Substitutions in a nanobody modelled against an Atu4866 domain-containing protein

The target was an Atu4866 domain-containing protein from Actinomycetes.

Target sequence: GVEAASSSTSAPPQSAAAIPAHVPGTYANGDWVVRLAADGTWEEDLRGQVNAYGGTYTVTGDQVLLRDRGGSSETATLQGDELRLPSITLTRR

Starting nanobody, numbered sequentially like the target: QVQLQESGGGLVQAGGSLRLSCAASGRTFSTYRFGWFRQAPGKEREFVATIPKSARYTYYTDSVKGRFTISRDNAKNTVYLQMNSLKPDDTAVYYCAAHDEDSGTLGLLGHFDYWGQGTQVTVSS

A model of the two together, with the target as the first chain:
Amino acid sequence: GVEAASSSTSAPPQSAAAIPAHVPGTYANGDWVVRLAADGTWEEDLRGQVNAYGGTYTVTGDQVLLRDRGGSSETATLQGDELRLPSITLTRR
Amino acid sequence: QVQLQESGGGLVQAGGSLRLSCAASGRTFSTYRFGWFRQAPGKEREFVATIPKSARYTYYTDSVKGRFTISRDNAKNTVYLQMNSLKPDDTAVYYCAAHDEDSGTLGLLGHFDYWGQGTQVTVSS
């Protein structure tokens, strides 16, 4: 992380298993956009519809577990530049 | 539980138009978002378009933007996909999908619990 070894201020990491550097990014399929942040958060970006859906994610191997703020979850598979959800595949931009 | 039934598929020449319909039965239509997906032989199913329950905005994959329009008619419990300027690459089985936005399950626009059986669209050159 950034000189921020700012982990000095954080609670014990439950979702803070290291996020591999290649995972954070913007993944899209046309108008459908999901951002995965380096801090383990994610959100949909729907053409100015701020924070429509979002939550936290964790990474195990090529699996990205997305949890929304309501407690539901979905598992995606990251293969190269593709984030593959059960219903849709998003490509890194 | 909602049941979805697509109709309106068929054979059309390139440059032509088709309108697909998706009739929904069972639960309250107005709380659902709907989507259209398609699957060509030997390929994975892909996102085409989605319309949230509010219907204020519609969302499309890049290859259909400007040519396809998703819409909904809550009085008829029906979702439509108007497909114009069809290309051979649009040939696929088209599926309607739905998710109850009020259910409290994962809110990603790509999360759909209910799926129709599909309707074939074939675009000849």

All structures were computer models, and every effect on binding was predicted from them rather than measured.

Step 1 put phenylalanine in place of the nanobody's Tyr59, aspartate in place of Gly110 and leucine in place of Phe112. The variant scored far below the baseline (the best design so far, here the starting one) and was discarded. Tyr59, in CDR2, had hydrogen-bonded to target Gln49, while in CDR3 the Gly110 backbone had bonded to target Ser87 and Phe112 had rested against target Trp32. No reliable binding arrangement emerged, and the cause could not be narrowed to one substitution.

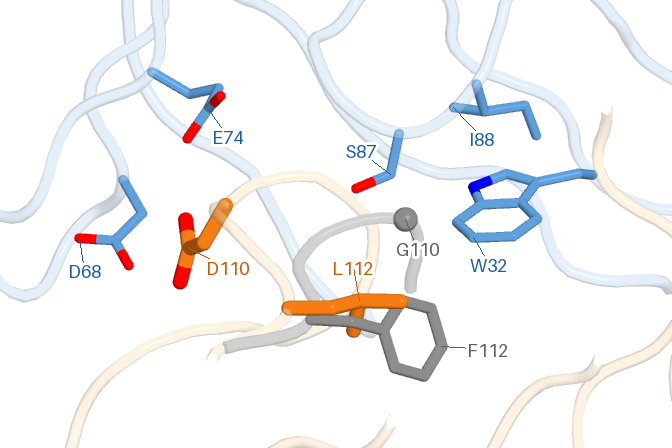
Aspartate at 110 and leucine at 112, overlaid on the earlier pose near Trp32, Glu74 and Ser87, with old side chains gray, new ones orange and target residues blue. In every panel, a dashed line is a polar contact in that particular model; a bond that most other predictions lack is treated as absent in the text.

Step 2 placed alanine at Gly104, arginine at Leu108 and valine at Leu109, all in CDR3. This design was predicted to bind better and became the baseline. Leu108 had lain against target Trp42, Glu44 and Leu85, and Leu109 against target Trp32, Glu44, Leu46 and Tyr53. Afterwards Val109 occupied the Trp42 and Leu85 patch, Arg108 had no consistent partner, and position 104 lost its backbone hydrogen bond to target Ser72. The loop seemed to have shifted, seating valine on the hydrophobic patch, although no substitution could be credited individually.

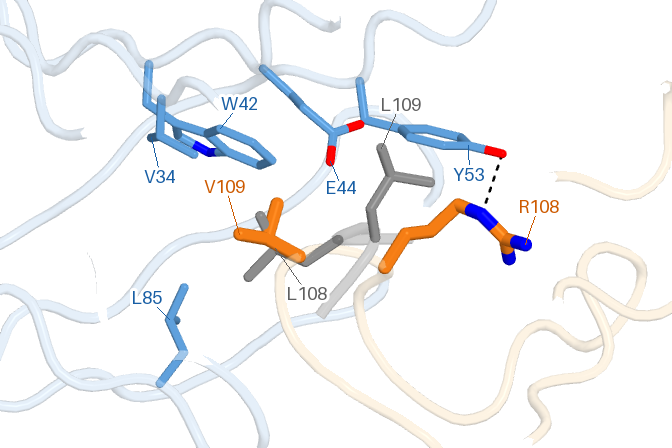
Valine at 109 and arginine at 108 near target Trp42, Glu44 and Leu85, with the old binder overlaid on the new pose.

In step 3, alanine replaced Leu106 and aspartate replaced Gly110. The pair was expected to hurt severely and was dropped. The backbone of Leu106 had bonded to target Ser72, and that of Gly110 to target Ser87, but the variant could not be positioned with confidence. Aspartate may have crowded the close approach to Ser87, though the alanine could also have contributed.

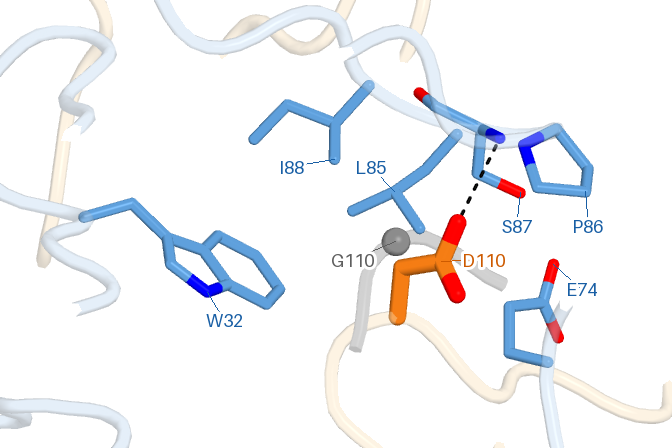
Aspartate at 110 with target Trp32, Leu85, Ser87 and Ile88.

Step 4 tested serine in place of Thr50 in CDR2. It was predicted to be harmless but no better, so threonine stayed. Serine, which lacks threonine's methyl group, still touched target Trp32. A backbone-to-backbone hydrogen bond from Gly110 to target Ser87 disappeared without evident cost.

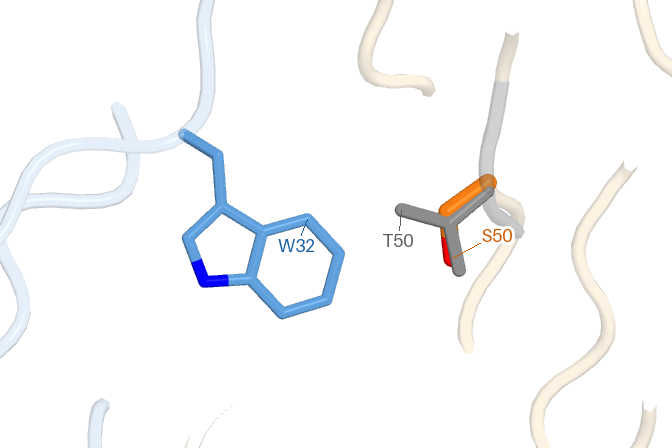
Serine at 50 beside target Trp32.

With valine in place of Tyr59 in step 5, the modelled interaction got stronger, and the substitution was kept. Valine preserved tyrosine's contacts with target Asp31 and Leu46 and also reached Trp32. The neighboring Thr58 gained a backbone hydrogen bond to target Arg47, and nanobody Lys65 was no longer close to that similarly charged residue. The compact side chain probably let CDR2 settle closer, outweighing a lost bond between Leu106 and target Ser72.

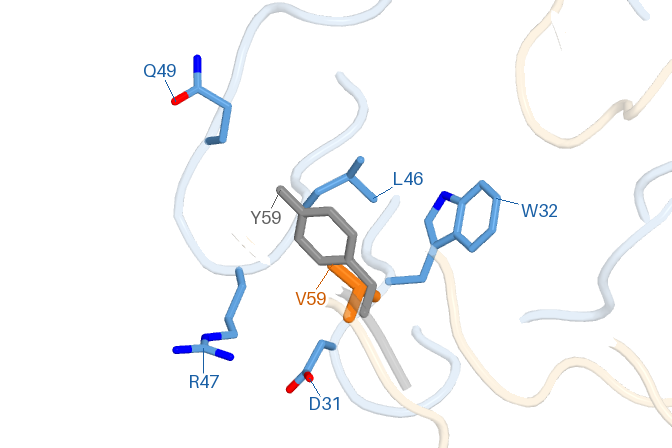
Valine at 59 among target Asp31, Trp32, Leu46 and Arg47.

Step 6 introduced arginine in place of Gly110, which was predicted to be very harmful and was rejected. Glycine had paired its backbone with that of target Ser87, whereas the variant had no dependable docking. There was probably too little room for a long side chain there.

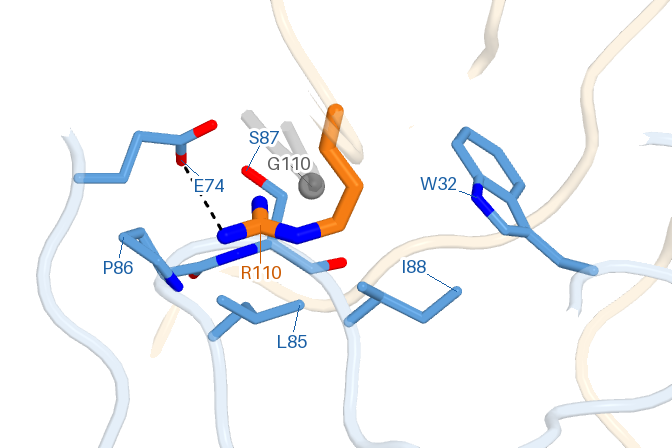
Arginine at 110 with target Trp32, Glu74, Leu85 and Ser87.

Asparagine took the place of Arg33 in CDR1 in step 7. The design scored far below the baseline, and arginine was retained. Arg33 had formed a salt bridge with target Glu44, which a shorter, neutral amide cannot reproduce. Placement became uncertain without it, suggesting that this charge pair helped anchor the nanobody.

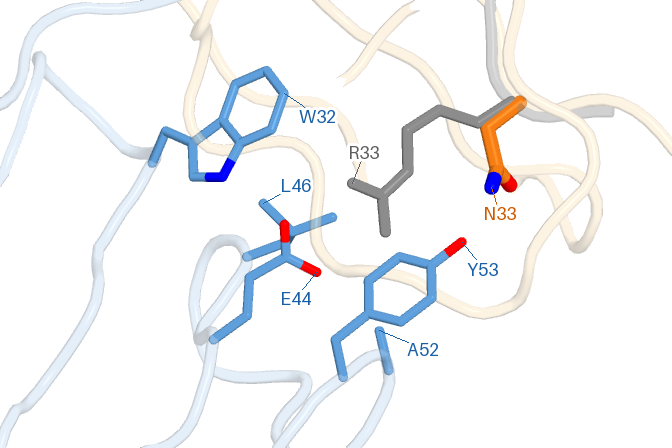
Asparagine at 33, overlaid on the earlier pose near target Glu44 and Tyr53.

Step 8 again used serine in place of Thr50, now alongside Val59. This time the variant was predicted to bind much worse and was set aside. Serine still met target Trp32, but His99 in CDR3 lost its hydrogen bond and packing with target Tyr53. The local contact did not explain the contrast with step 4; tolerance for serine may have depended on the surrounding residues.

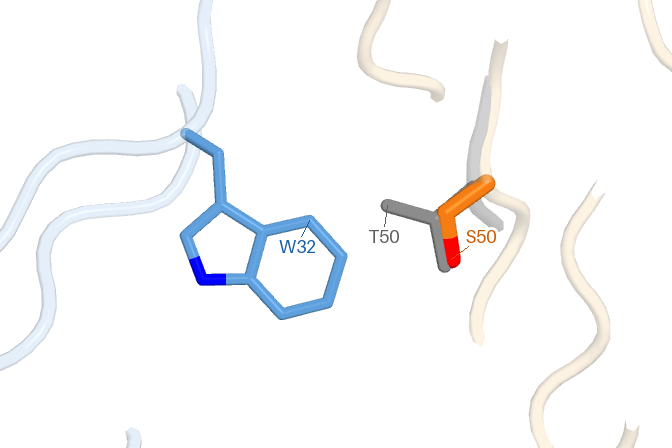
Serine at 50 next to target Trp32.

Step 9 combined phenylalanine in place of Arg33 with tyrosine in place of both Val59 and Val109. The modelled interaction became far weaker, and none was adopted. No credible complex formed. The substitutions removed the salt bridge to target Glu44, reversed step 5, and put a large ring where valine had fitted against target Trp42, Glu44 and Leu66. Any of these could have contributed.

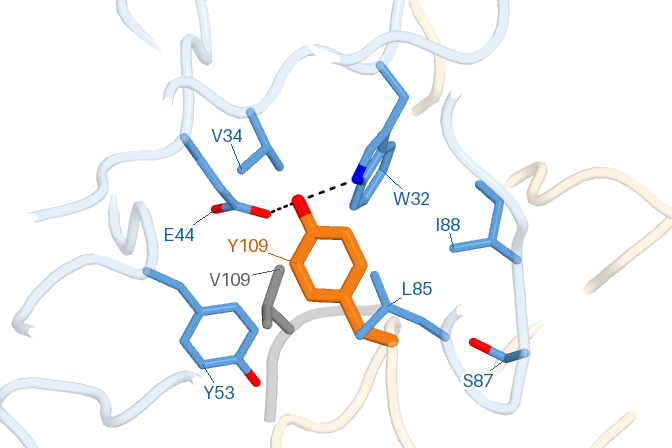
Tyrosine at 109 with target Trp32, Val34, Glu44 and Leu85.

In step 10, serine stood in place of Tyr57 and leucine in place of Gly107. These were expected to hurt greatly, leaving the baseline unchanged. Tyr57 had leaned on target Gln49, and Gly107 had only grazed target Tyr53, Asp68 and Ser72. The variant's position was unresolved, perhaps through loss of the aromatic contact, crowding in CDR3, or both.

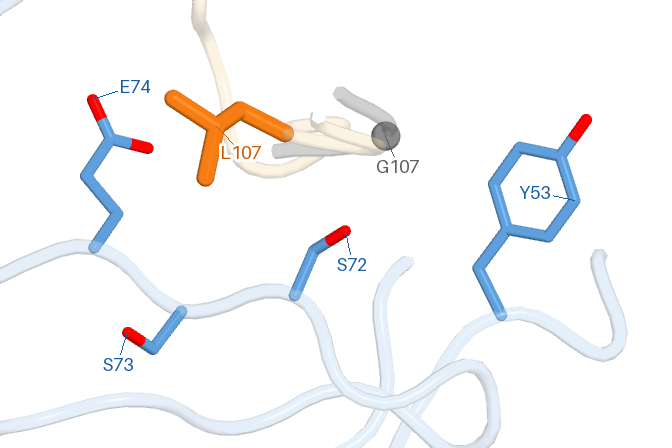
Leucine at 107 near target Tyr53, Ser72 and Glu74.

Step 11 put tyrosine in place of Gly110. It scored far below the baseline and was not kept. The ring lay against target Trp32, Trp42, Leu85 and Ile88, but the backbone bond to target Ser87 vanished, as did the Arg33 salt bridge to target Glu44 and the hold of His99 on target Tyr53. The new hydrophobic contacts apparently came at the price of displacing more valuable ones.

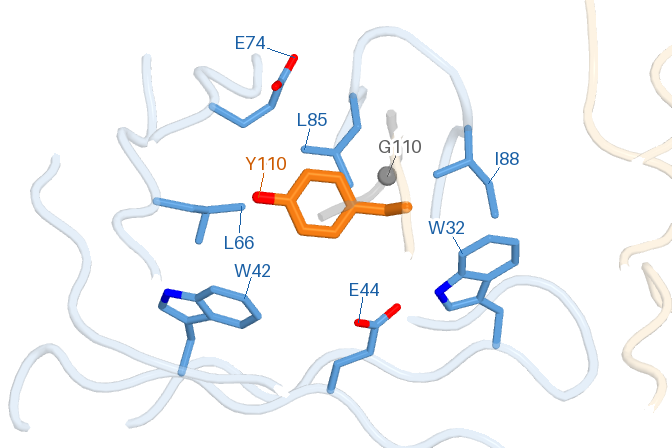
Tyrosine at 110 among target Trp32, Trp42, Leu85 and Ile88.

For step 12, arginine replaced Tyr57, isoleucine replaced Thr105 and tyrosine replaced Gly107. The combination was predicted to bind far worse and was abandoned. Tyr57 had contacted target Gln49, while the other two had merely brushed the surface around target Ser72. As in step 10, altering 57 and 107 together left no trustworthy bound model, and their effects could not be separated.

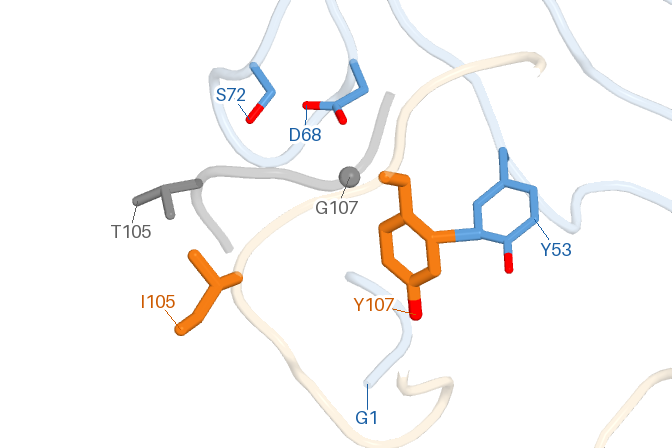
Tyrosine at 107 and isoleucine at 105 near target Tyr53, Asp68 and Ser72.

Step 13 paired serine in place of Thr58 with aspartate in place of Gly110. This was predicted to be highly harmful and went no further. The original residues had made backbone hydrogen bonds to target Arg47 and Ser87, respectively, and the variant could not be docked reliably. Given steps 6 and 11, losing glycine was the likelier cause.

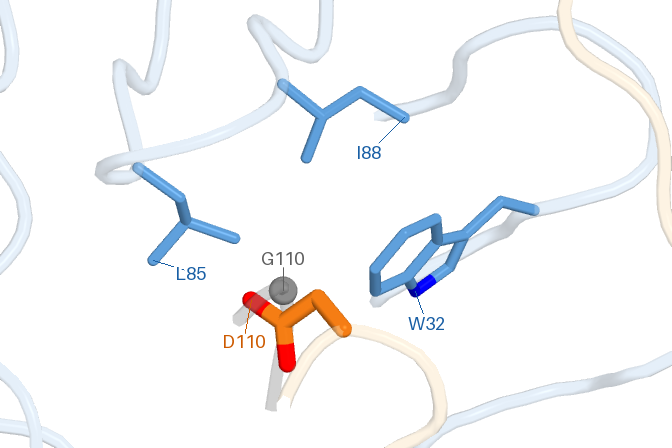
Aspartate at 110 beside target Trp32, Leu85 and Ile88.

Step 14 placed glutamate at both Thr58 and Leu106. The design scored above the baseline and replaced it. Position 58 kept its backbone bond to target Arg47, and position 106 had no stable contact before or after. Elsewhere, His111 gained a hydrogen bond and packing with target Glu74, which Arg108 ceased to rest against, and Tyr57 reached target Gly48. Neither glutamate formed a salt bridge with the target, so the benefit may have been indirect.

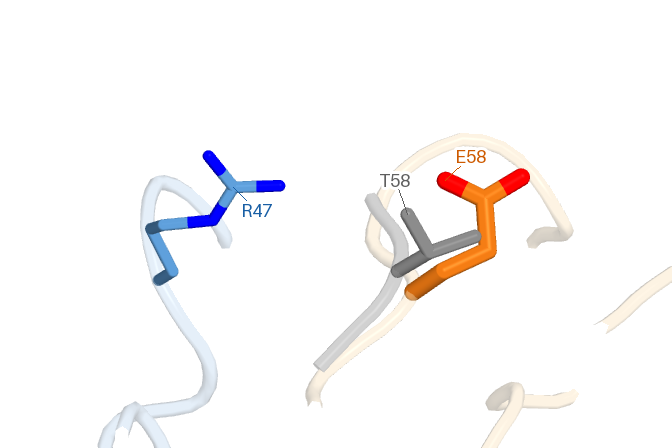
Glutamate at 58 beside target Arg47.

With glutamate in place of Gly110 in step 15, the modelled interaction got much weaker, so glycine remained. The backbone pairing with target Ser87 gave way to an uncertain placement. Acidic, basic and aromatic replacements had now each scored poorly on their own, pointing to limited space or backbone geometry more than charge.

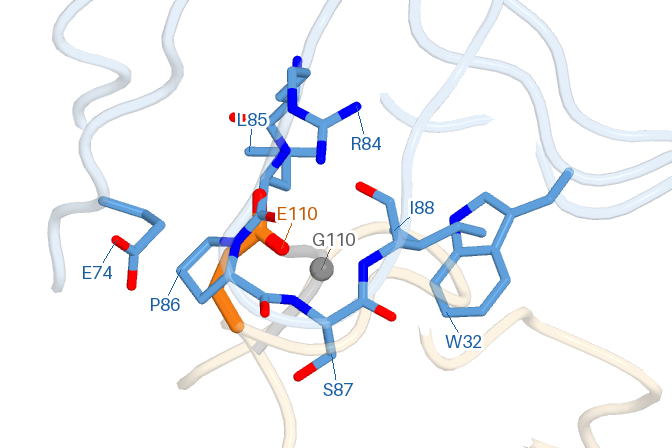
Glutamate at 110, overlaid on the earlier pose near target Trp32, Glu74 and Ser87.

Step 16 put glycine in place of Glu58. This was expected to help and was carried forward. The backbone bond to target Arg47 persisted, showing that it needed no side chain. Nanobody Arg33 and Lys53 both gained hydrogen bonds to target Asn51, while Tyr57 left target Gly48 and Trp115 left target Ser87. Glycine's flexibility may have allowed CDR2 to sit more favorably.

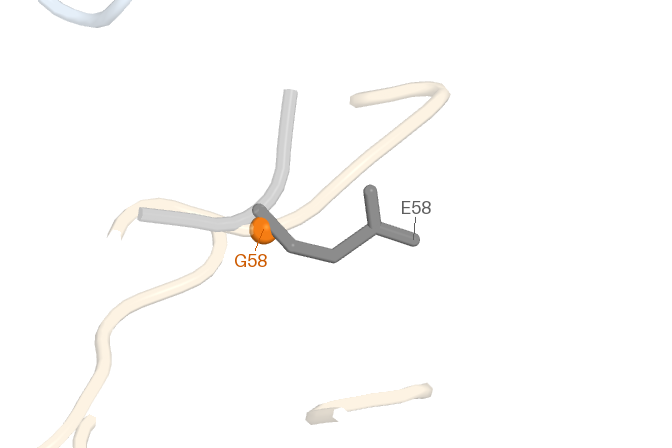
Glycine at 58, with no target residue close enough to be drawn.

Tryptophan in place of Phe112, in step 17, was predicted to bind worse and was not retained. The larger ring still met target Trp32, and the residue still hydrogen-bonded to target Ser87. However, His111 lost its hold on target Glu74, and Val109 parted from target Leu66. The extra bulk probably nudged the adjoining loop out of position.

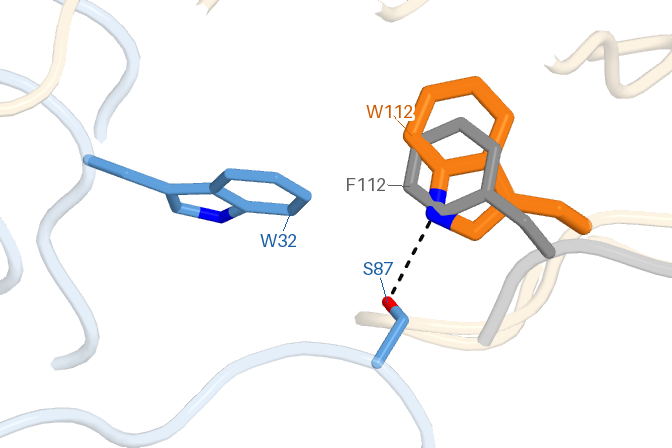
Tryptophan at 112 with target Trp32 and Ser87.

Step 18 restored threonine in place of Gly58 and leucine in place of Val109. The variant scored far below the baseline, which stood. Position 58 lost its bond to target Arg47. Leucine kept target Trp42 and Leu85 and reached Val34, but gave up valine's contacts with Glu44, Tyr53 and Leu66. Nanobody Arg33 also lost target Asn51 and Tyr53. The longer side chain may have altered the loop's seating, although the two reversions were not separated.

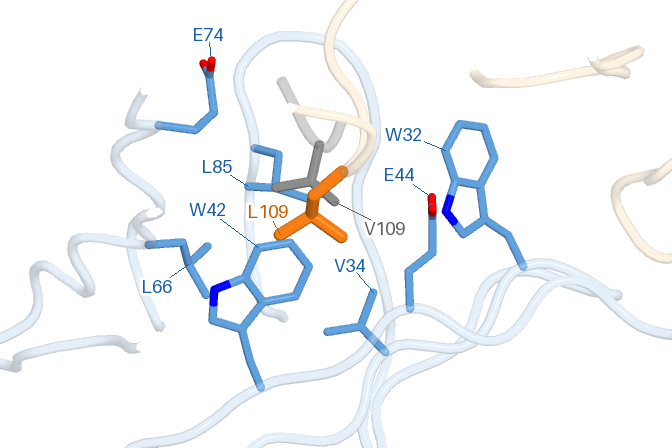
Leucine at 109 among target Val34, Trp42, Leu66 and Leu85.

In step 19, glycine replaced Arg33 and tyrosine replaced the nanobody's Lys53. The pair was predicted to be harmful and was discarded. Arg33 had engaged target Glu44, Asn51 and Tyr53, and Lys53 had engaged Asn51; neither replacement made a lasting contact. A new backbone bond from Ala104 to target Ser72 evidently did not compensate.

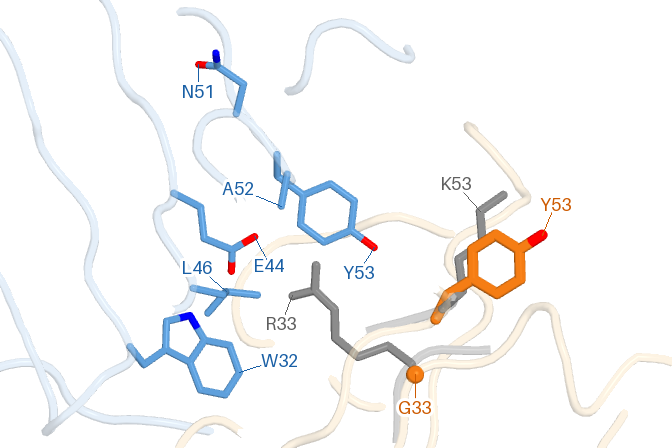
Glycine at 33 and tyrosine at 53 near target Glu44, Asn51 and Tyr53.

The best design overall came from step 16 and was predicted to bind far better than the start, with a confidently modelled interface. It carried Gly58, Val59, Ala104, Glu106, Arg108 and Val109.

Final sequence: QVQLQESGGGLVQAGGSLRLSCAASGRTFSTYRFGWFRQAPGKEREFVATIPKSARYGVYTDSVKGRFTISRDNAKNTVYLQMNSLKPDDTAVYYCAAHDEDSATEGRVGHFDYWGQGTQVTVSS

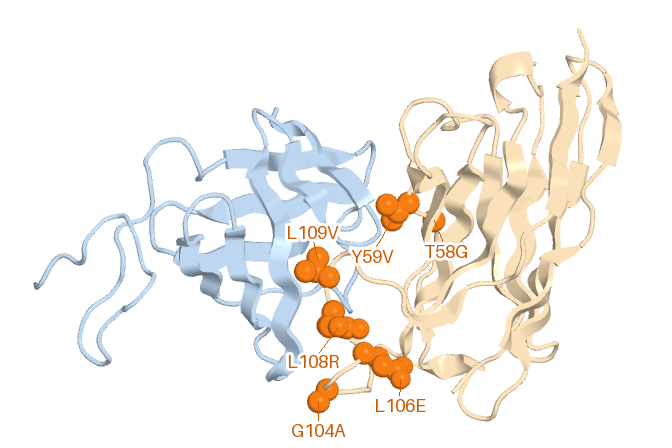
The whole final complex, with the target pale blue, the binder pale orange and side chains differing from the start as orange spheres.

The predictions favored compact residues where the nanobody approached this target closely: glycine at 110 for backbone pairing with target Ser87, glycine at 58 beside target Arg47, and valine at 59 against target Trp32 and Leu46. Valine at 109 appeared to suit the target's Trp42, Leu66 and Leu85 patch, though it was never tested alone. Around target Trp32, phenylalanine at 112 was preferred to tryptophan, and threonine at 50 was safer than serine.

The favored polar contacts joined Arg33 to target Glu44 and His99 to target Tyr53, while Arg108 and His111 engaged target Glu74 in the final model. Untested framework residues also contributed, including Phe47 against target Trp32 and Ile88, and salt bridges from nanobody Glu44 and Lys65 to target Arg84 and Asp31, respectively. The predictions argued against replacing Gly110 or Arg33, against changing Tyr57 while enlarging Gly107, and against adding bulk that displaced established contacts.